Shaping a minibinder to a response regulator's receiver domain

A phenylalanine, flanked by leucine and isoleucine side chains on one helix, is the most distinctive residue of this site. The target is the receiver component of a two-component response regulator from Pedobacter sp. BAL39, and the binder is a helical protein of 85 residues. All structures and binding outcomes described here come from computation rather than measurement.

Target sequence: MMEKVIQILLIEDDLINRFIFRKIAAQINIPTHIVECYNGQSAMDYLNSCKDVQEKIPDILFVDLNMPLMNGWEFIAELPKLGISKPILQYILTSSISPDDMDRYDSIIPKLEEYLVKPISKQKLASIIDLVNFSL

Starting binder sequence: QNYFTSEDFDDALDVIADLLIRASKAAKKGEIELVIRVLKKAKEYIEIQIKKVKEAGNLGNKEYWIKVFEEYYEFAEEELKKAQQ

Predicted structure:
Amino acid sequence: MMEKVIQILLIEDDLINRFIFRKIAAQINIPTHIVECYNGQSAMDYLNSCKDVQEKIPDILFVDLNMPLMNGWEFIAELPKLGISKPILQYILTSSISPDDMDRYDSIIPKLEEYLVKPISKQKLASIIDLVNFSL
Amino acid sequence: QNYFTSEDFDDALDVIADLLIRASKAAKKGEIELVIRVLKKAKEYIEIQIKKVKEAGNLGNKEYWIKVFEEYYEFAEEELKKAQQ
């Protein structure tokens, strides 16, 4: 029996996409806690505020590329500077299919787990959550 | 009564999610009439699913599915109202 609540950080500015993500996650029988940030800067502020509290540091992070203030690429570049030692599985989850974004993703593997196009399927999200449970 | 399964309703949720994503993409492009049309289609499709849940002969979790579909319906209705203002 799994007793740990999987911590997920969703970085997404669009209300519809956040709603869909929450509903898909709620269909999965593994307990999750989802923190939603609306841009890269608020995500950086959140992570900085919780980096010393192990149970609040996300296990899984989903980041959209197209966001106001600090976009997804800027966030990815800034995240290592926080010095968080706990492993975070990092996924792009975006509507972008531009060649520039895909080429950039190819250049930074292995830092990111996968480039996902919205919406995430229930099956894909469940498999990602299972990876975290299996790794623990 | 008809036979509908939880898998049929899981599949229906995928369709609803795709419609809502299409509405989001249209909204970002400023295509408001398309947003309205897609959200209306989503509401109609959800109504059909609620009817199917109520008519399912051996579905043991009807209250769960009705609640899930009603949550999507209410969300689509709120977004439709915003698009029409």

That phenylalanine is the target's F19. It shares a helical surface with L15, I16, I20 and K23, beside a loop running from K118 to S121. The binder meets this site with its first and third helices. Each mutant carries one substitution in the binder and is compared with the template, meaning the best design so far.

E70Q is expected to leave affinity about the same. Neither the glutamate nor the glutamine at this third-helix position keeps a steady contact with the target, which probably explains why the charge makes so little difference. The template keeps E70.

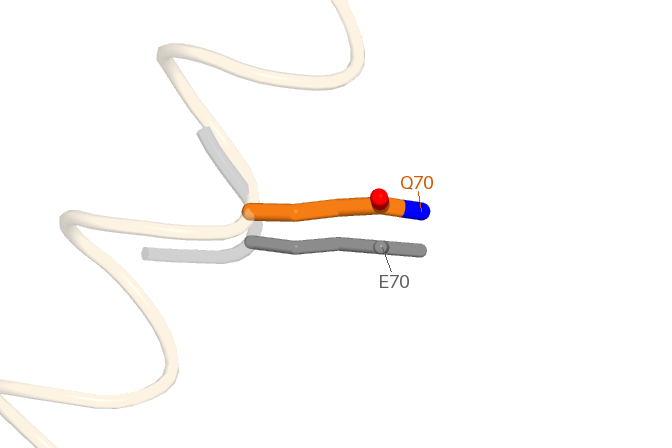
E70Q, with the old side chain gray and the new one orange; target residues are blue in close-ups, but none is near enough to appear here. These views use one predicted model apiece and draw its polar contacts as dashes; the text follows the consensus of the predictions, so the two can differ.

At the next position along, E71L is expected to reduce affinity sharply. The template's glutamate lies against the target's K23 and forms a salt bridge with it, whereas the mutant cannot be placed on the target with confidence. Leucine has no charge to offer the lysine, so losing the ion pair is the likely cause, and E71 stays.

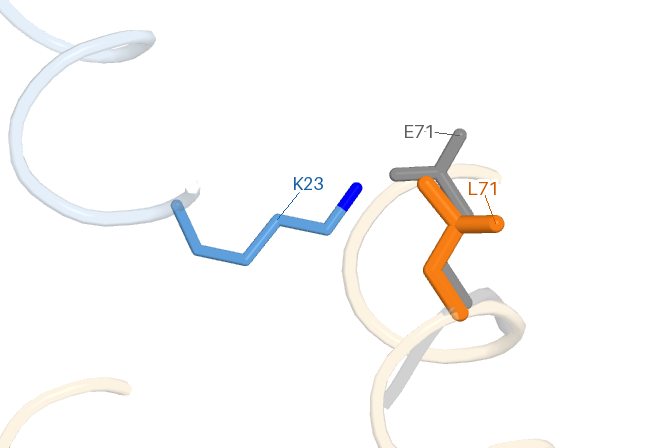
E71L beside the target's K23, with the mutant laid onto the template's pose.

A17F, in the first helix, is expected to reduce affinity greatly. The alanine only grazes the target's I20, and with phenylalanine there is no reliable model of the complex. A plausible reading is that the space between the proteins is too narrow here for a ring. The alanine is retained.

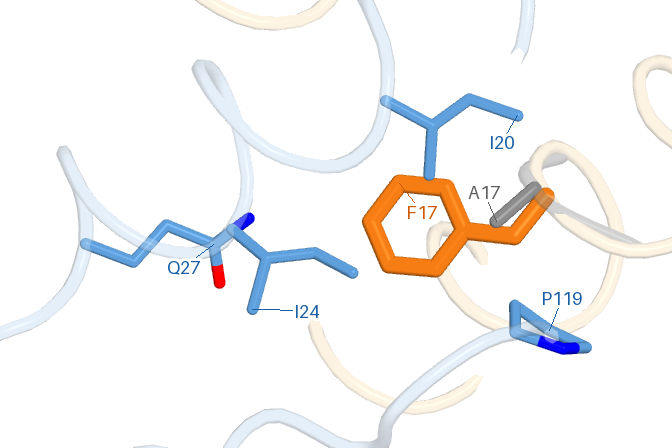
A17F with the target's I20, I24, Q27 and P119.

One turn further on, I21H is expected to enhance affinity greatly. Isoleucine rests against the target's I20 and P119. Histidine keeps the contact with P119, exchanges I20 for K118, and forms hydrogen bonds with the target's N17 and S95. The binder's S24 also gains a hydrogen bond to N17. Histidine seems to suit this partly polar spot because its flat ring can pack while its nitrogens engage groups that isoleucine cannot. This mutant becomes the template.

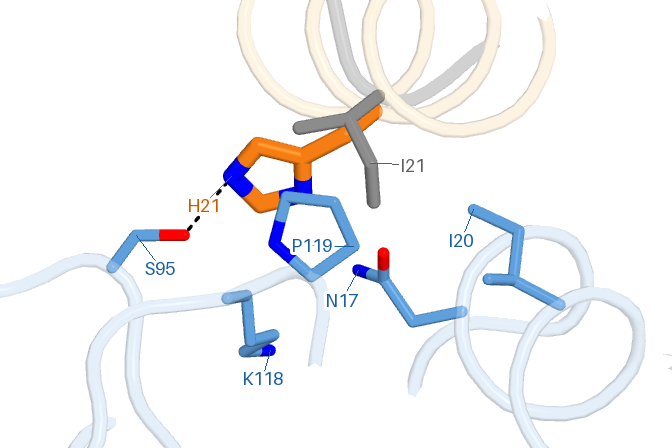
I21H with the target's N17, I20, S95, K118 and P119.

Removing a hydroxyl from the third helix with Y64F is expected to reduce affinity. Both rings only brush the target's Q27, so the contacts do not explain the loss. The tyrosine is kept.

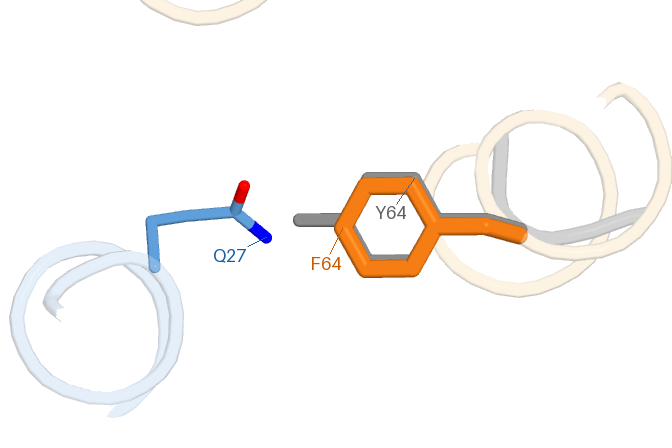
Y64F beside the target's Q27.

E79Q is expected to enhance affinity. Near the end of the third helix, glutamate and glutamine both lie against the target's I16. With the contact unchanged, the gain may come from charge, since a neutral amide is less costly than a carboxylate to shield from water beside a hydrocarbon side chain. Q79 joins H21 in the template.

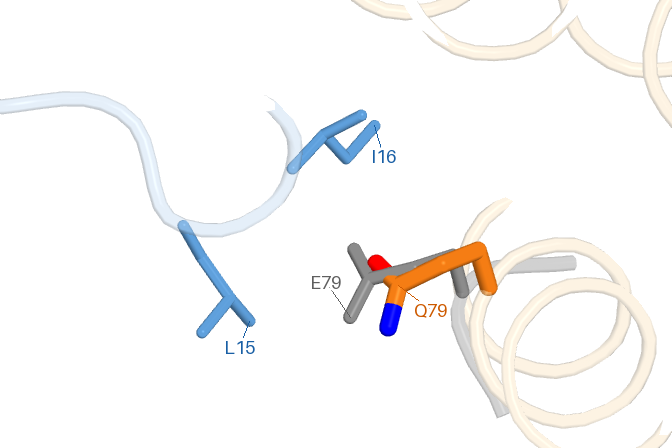
E79Q with the target's L15 and I16.

Adding a hydroxyl with F75Y is expected to reduce affinity severely. The binder's F75, in the third helix, nestles against the target's L15, I16 and F19, while the tyrosine mutant has no dependable docked position. This hydrophobic patch probably offers neither room nor a hydrogen-bonding partner for a polar group. F75 remains.

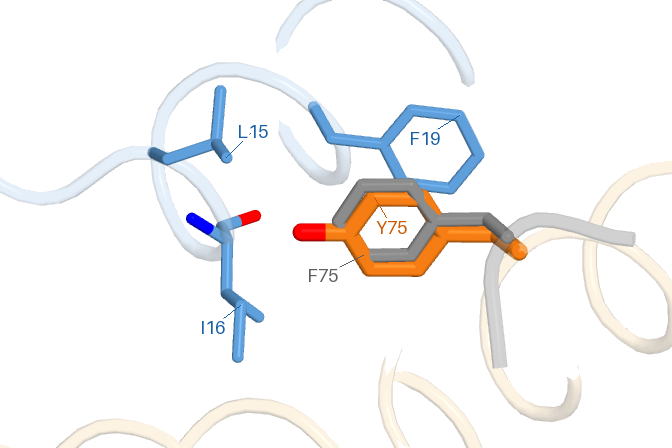
F75Y with the target's L15, I16 and F19.

For V68K, also in the third helix, the expected result is a large reduction in affinity. Valine makes only glancing contact with the target's Q27, and lysine makes a similarly faint one with A26. So small a shift does not account for the result, although a new positive charge near the target's K23 might contribute. The substitution is discarded.

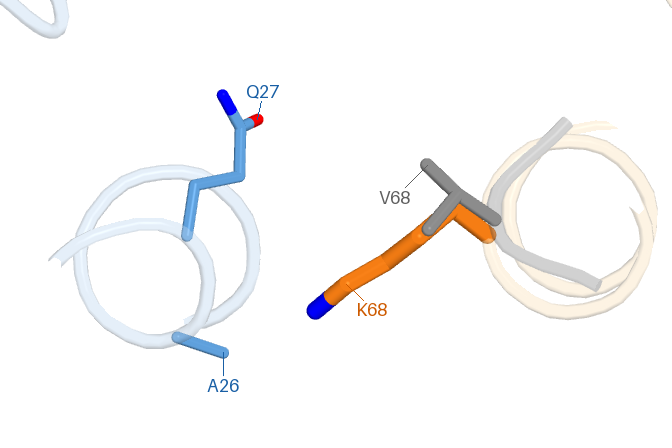
V68K with the target's A26 and Q27.

In the first helix, D14Q is expected to enhance affinity. The binder's aspartate only skims the target's S121, K122 and Q123, whereas glutamine settles against S121. The extra methylene presumably supplies the reach for a firmer contact, though the loss of charge may matter too. Q14 is carried into the template.

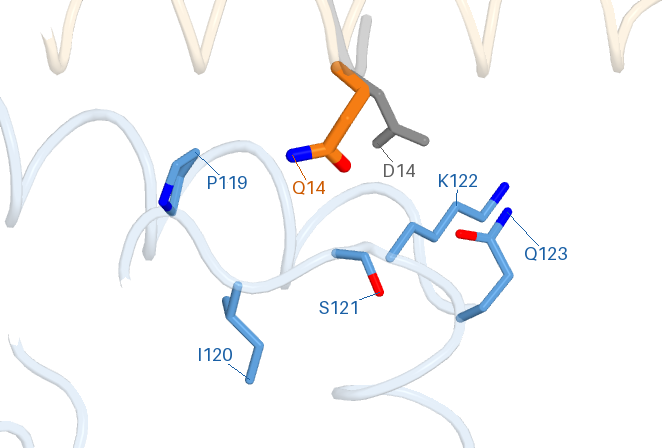
The binder's D14Q with the target's P119, I120, S121, K122 and Q123.

Reversing a charge with E71K is expected to reduce affinity greatly. The glutamate's packing and salt bridge with the target's K23 give way to a complex that cannot be modelled with confidence. A lysine would face another positive charge here, and together with the leucine mutant this suggests that the position needs an acid. E71 is kept.

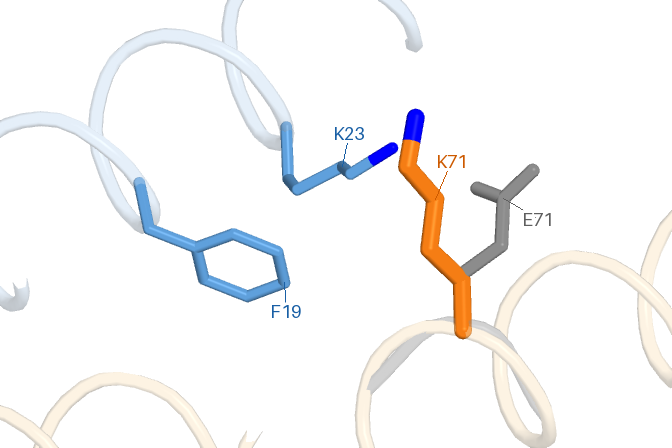
E71K with the target's F19 and K23, the mutant laid onto the template's pose.

F75V is expected to reduce affinity. Where phenylalanine spans the target's L15, I16 and F19, valine reaches only F19. The binder's L20 also loses its packing against the target's F19 and I20, although the binder's Q14 gains a hydrogen bond to the backbone of the target's K122. Valine is suitably nonpolar but apparently too small to cover the patch, and the template is unchanged.

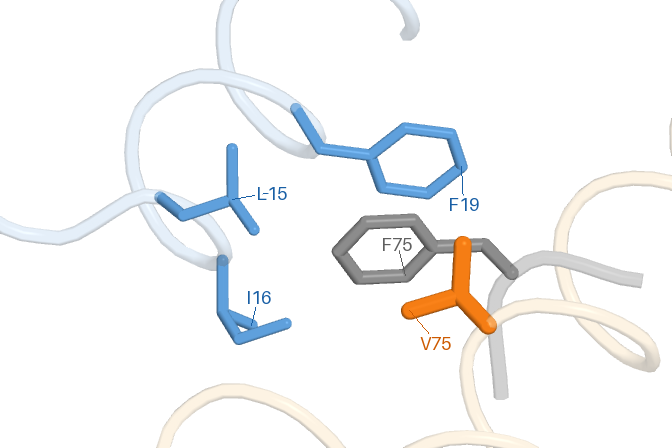
F75V with the target's L15, I16 and F19.

Toward the end of the first helix, A27I is expected to enhance affinity. Alanine has no lasting contact with the target, while isoleucine just reaches the target's I16. It may extend the hydrophobic contact or steady the binder's own helices, but so light a touch leaves the reason uncertain. The template now carries I27 along with Q14, H21 and Q79.

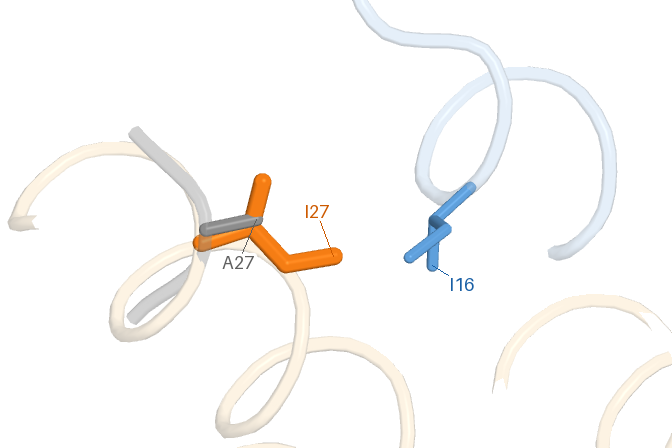
A27I beside the target's I16.

With F75H, affinity is expected to be greatly reduced. Histidine preserves the phenylalanine's contacts with the target's I16 and F19 but loses L15. As with tyrosine, a ring alone seems insufficient when it brings polar atoms onto a hydrophobic surface. The phenylalanine stays.

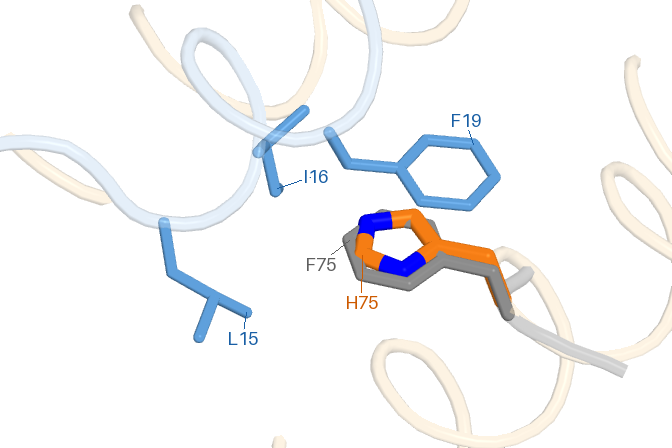
F75H with the target's L15, I16 and F19.

K28S is expected to have little effect on affinity. The binder's lysine, in the first helix, lies against the target's D14 but also near the like charge of the target's K118. Serine makes no persistent contact, so a favorable interaction and a repulsive one may be disappearing together. The template retains K28.

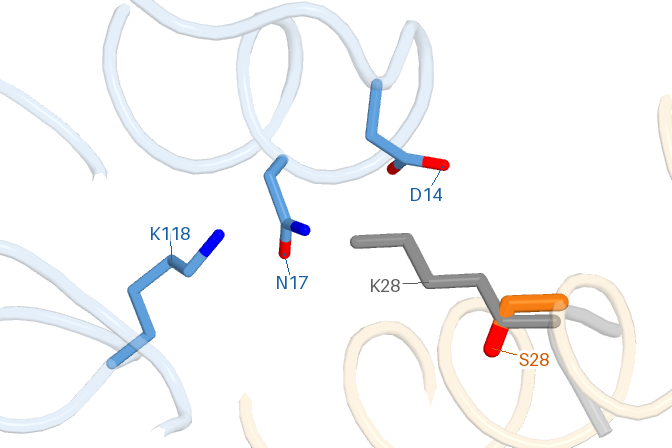
K28S with the target's D14, N17 and K118.

Removing a side chain altogether with F75G is expected to reduce affinity sharply. The ring's contacts with the target's L15, I16 and F19 vanish, and glycine makes no steady contact in their place. Glycine also tends to destabilize helices, which may add to the cost. Taken together, the substitutions here suggest that the patch needs a side chain both large and wholly nonpolar, and F75 is kept.

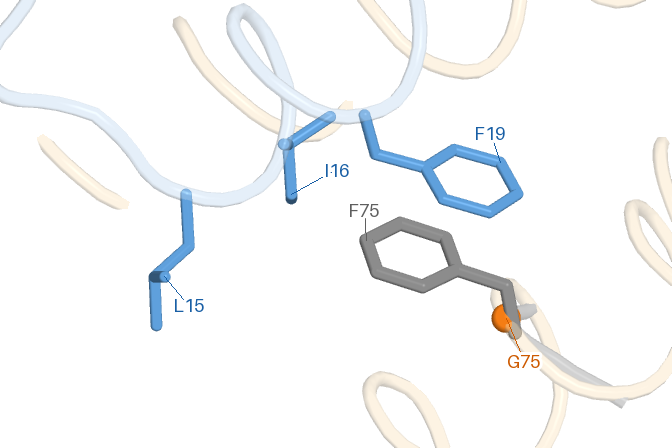
F75G with the target's L15, I16 and F19.

Affinity is expected to stay essentially unchanged with K25S. Neither side chain holds a contact with the target, so this first-helix position appears to contribute little to the interface. K25 is left in place.

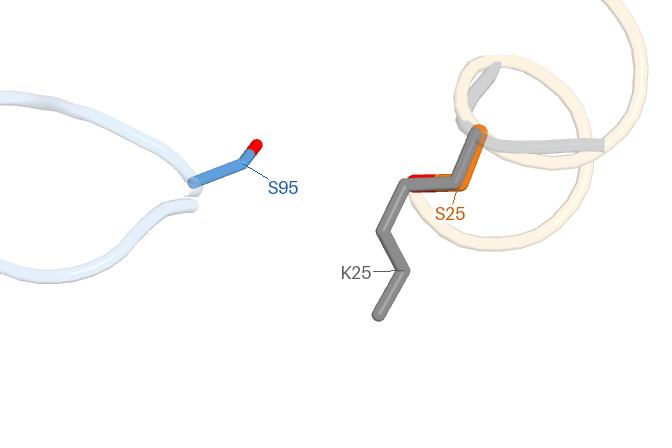
K25S beside the target's S95.

Shortening an acidic side chain with E71D is expected to make no real difference to affinity. Like glutamate, aspartate lies against the target's K23 and forms a salt bridge with it, presumably because the flexible lysine can adjust to a shorter partner. Set beside the leucine and lysine mutants, this suggests that negative charge matters more here than length. The template keeps E71.

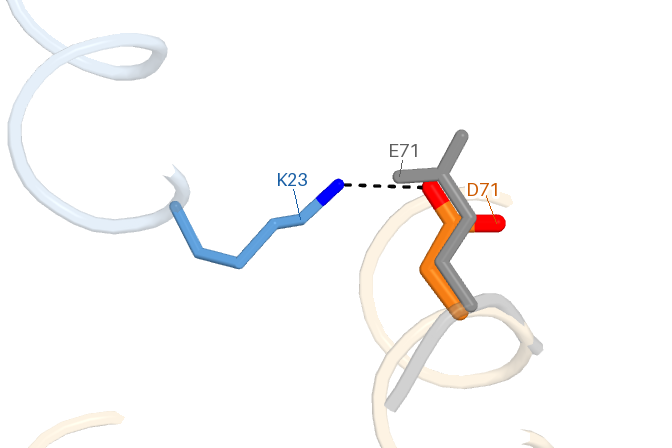
E71D beside the target's K23.

A17F, now made in the current template, is again expected to reduce affinity greatly. Here the alanine sits against the target's P119, whereas phenylalanine lies against I20, K23 and I24. Meanwhile the binder's D10 loses its packing with the target's K122, and the binder's Q14 loses its contact with S121. The ring finds new partners, but it seems to lever the first helix away from the loop in doing so. A17 stays.

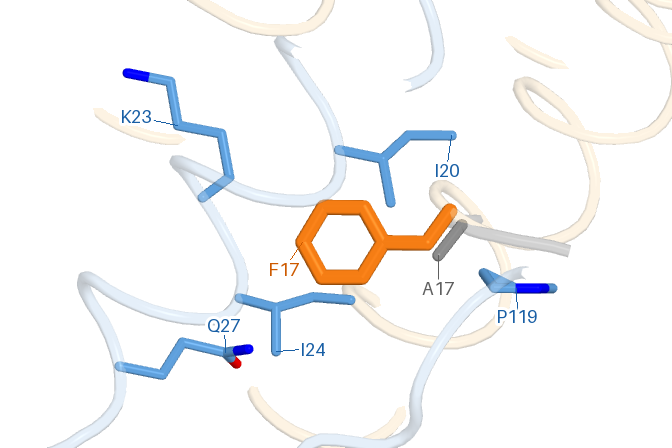
A17F with the target's I20, K23, I24, Q27 and P119.

The best design overall carries D14Q, I21H, A27I and E79Q. It is expected to have much higher affinity than the starting binder, and its interface is modelled with confidence.

Final binder sequence: QNYFTSEDFDDALQVIADLLHRASKAIKKGEIELVIRVLKKAKEYIEIQIKKVKEAGNLGNKEYWIKVFEEYYEFAEEQLKKAQQ

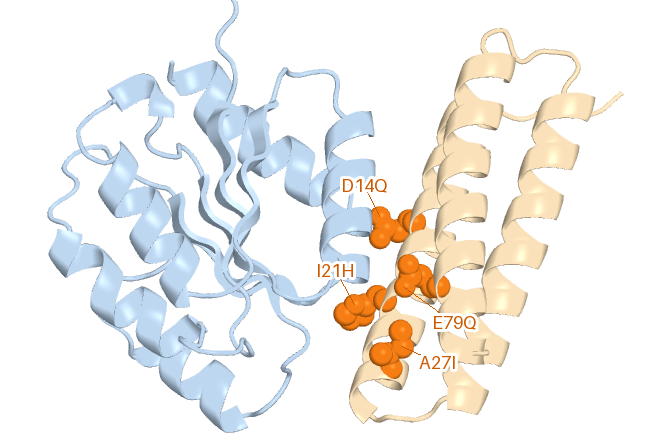
The whole final complex, with the target pale blue, the binder pale orange and the side chains that differ from the start shown as orange spheres.

The predictions favor a binder that covers the target's hydrophobic helix face and meets the polar groups around it. At the center, binder position 75 calls for phenylalanine across the target's L15, I16 and F19, with the binder's L20 and Y72 also lying against F19. Position 71 needs an acid, glutamate or aspartate, for the target's K23. Histidine is favored at position 21, where it packs on the target's K118 and P119 and hydrogen bonds to N17 and S95. Nearby, the binder's S24 hydrogen bonds to the target's D14 and N17, and its D10 pairs with the target's K122.

At the edges, the predictions prefer glutamine to an acid at binder positions 14 and 79, isoleucine to alanine at 27, and tyrosine at 64, which in the final model hydrogen bonds to the target's Q27. Binder positions 25, 28 and 70 tolerate the substitutions tried. The choices to avoid are a small or polar residue at 75, loss or reversal of the charge at 71, lysine at 68, and a bulky ring in place of the alanine at 17.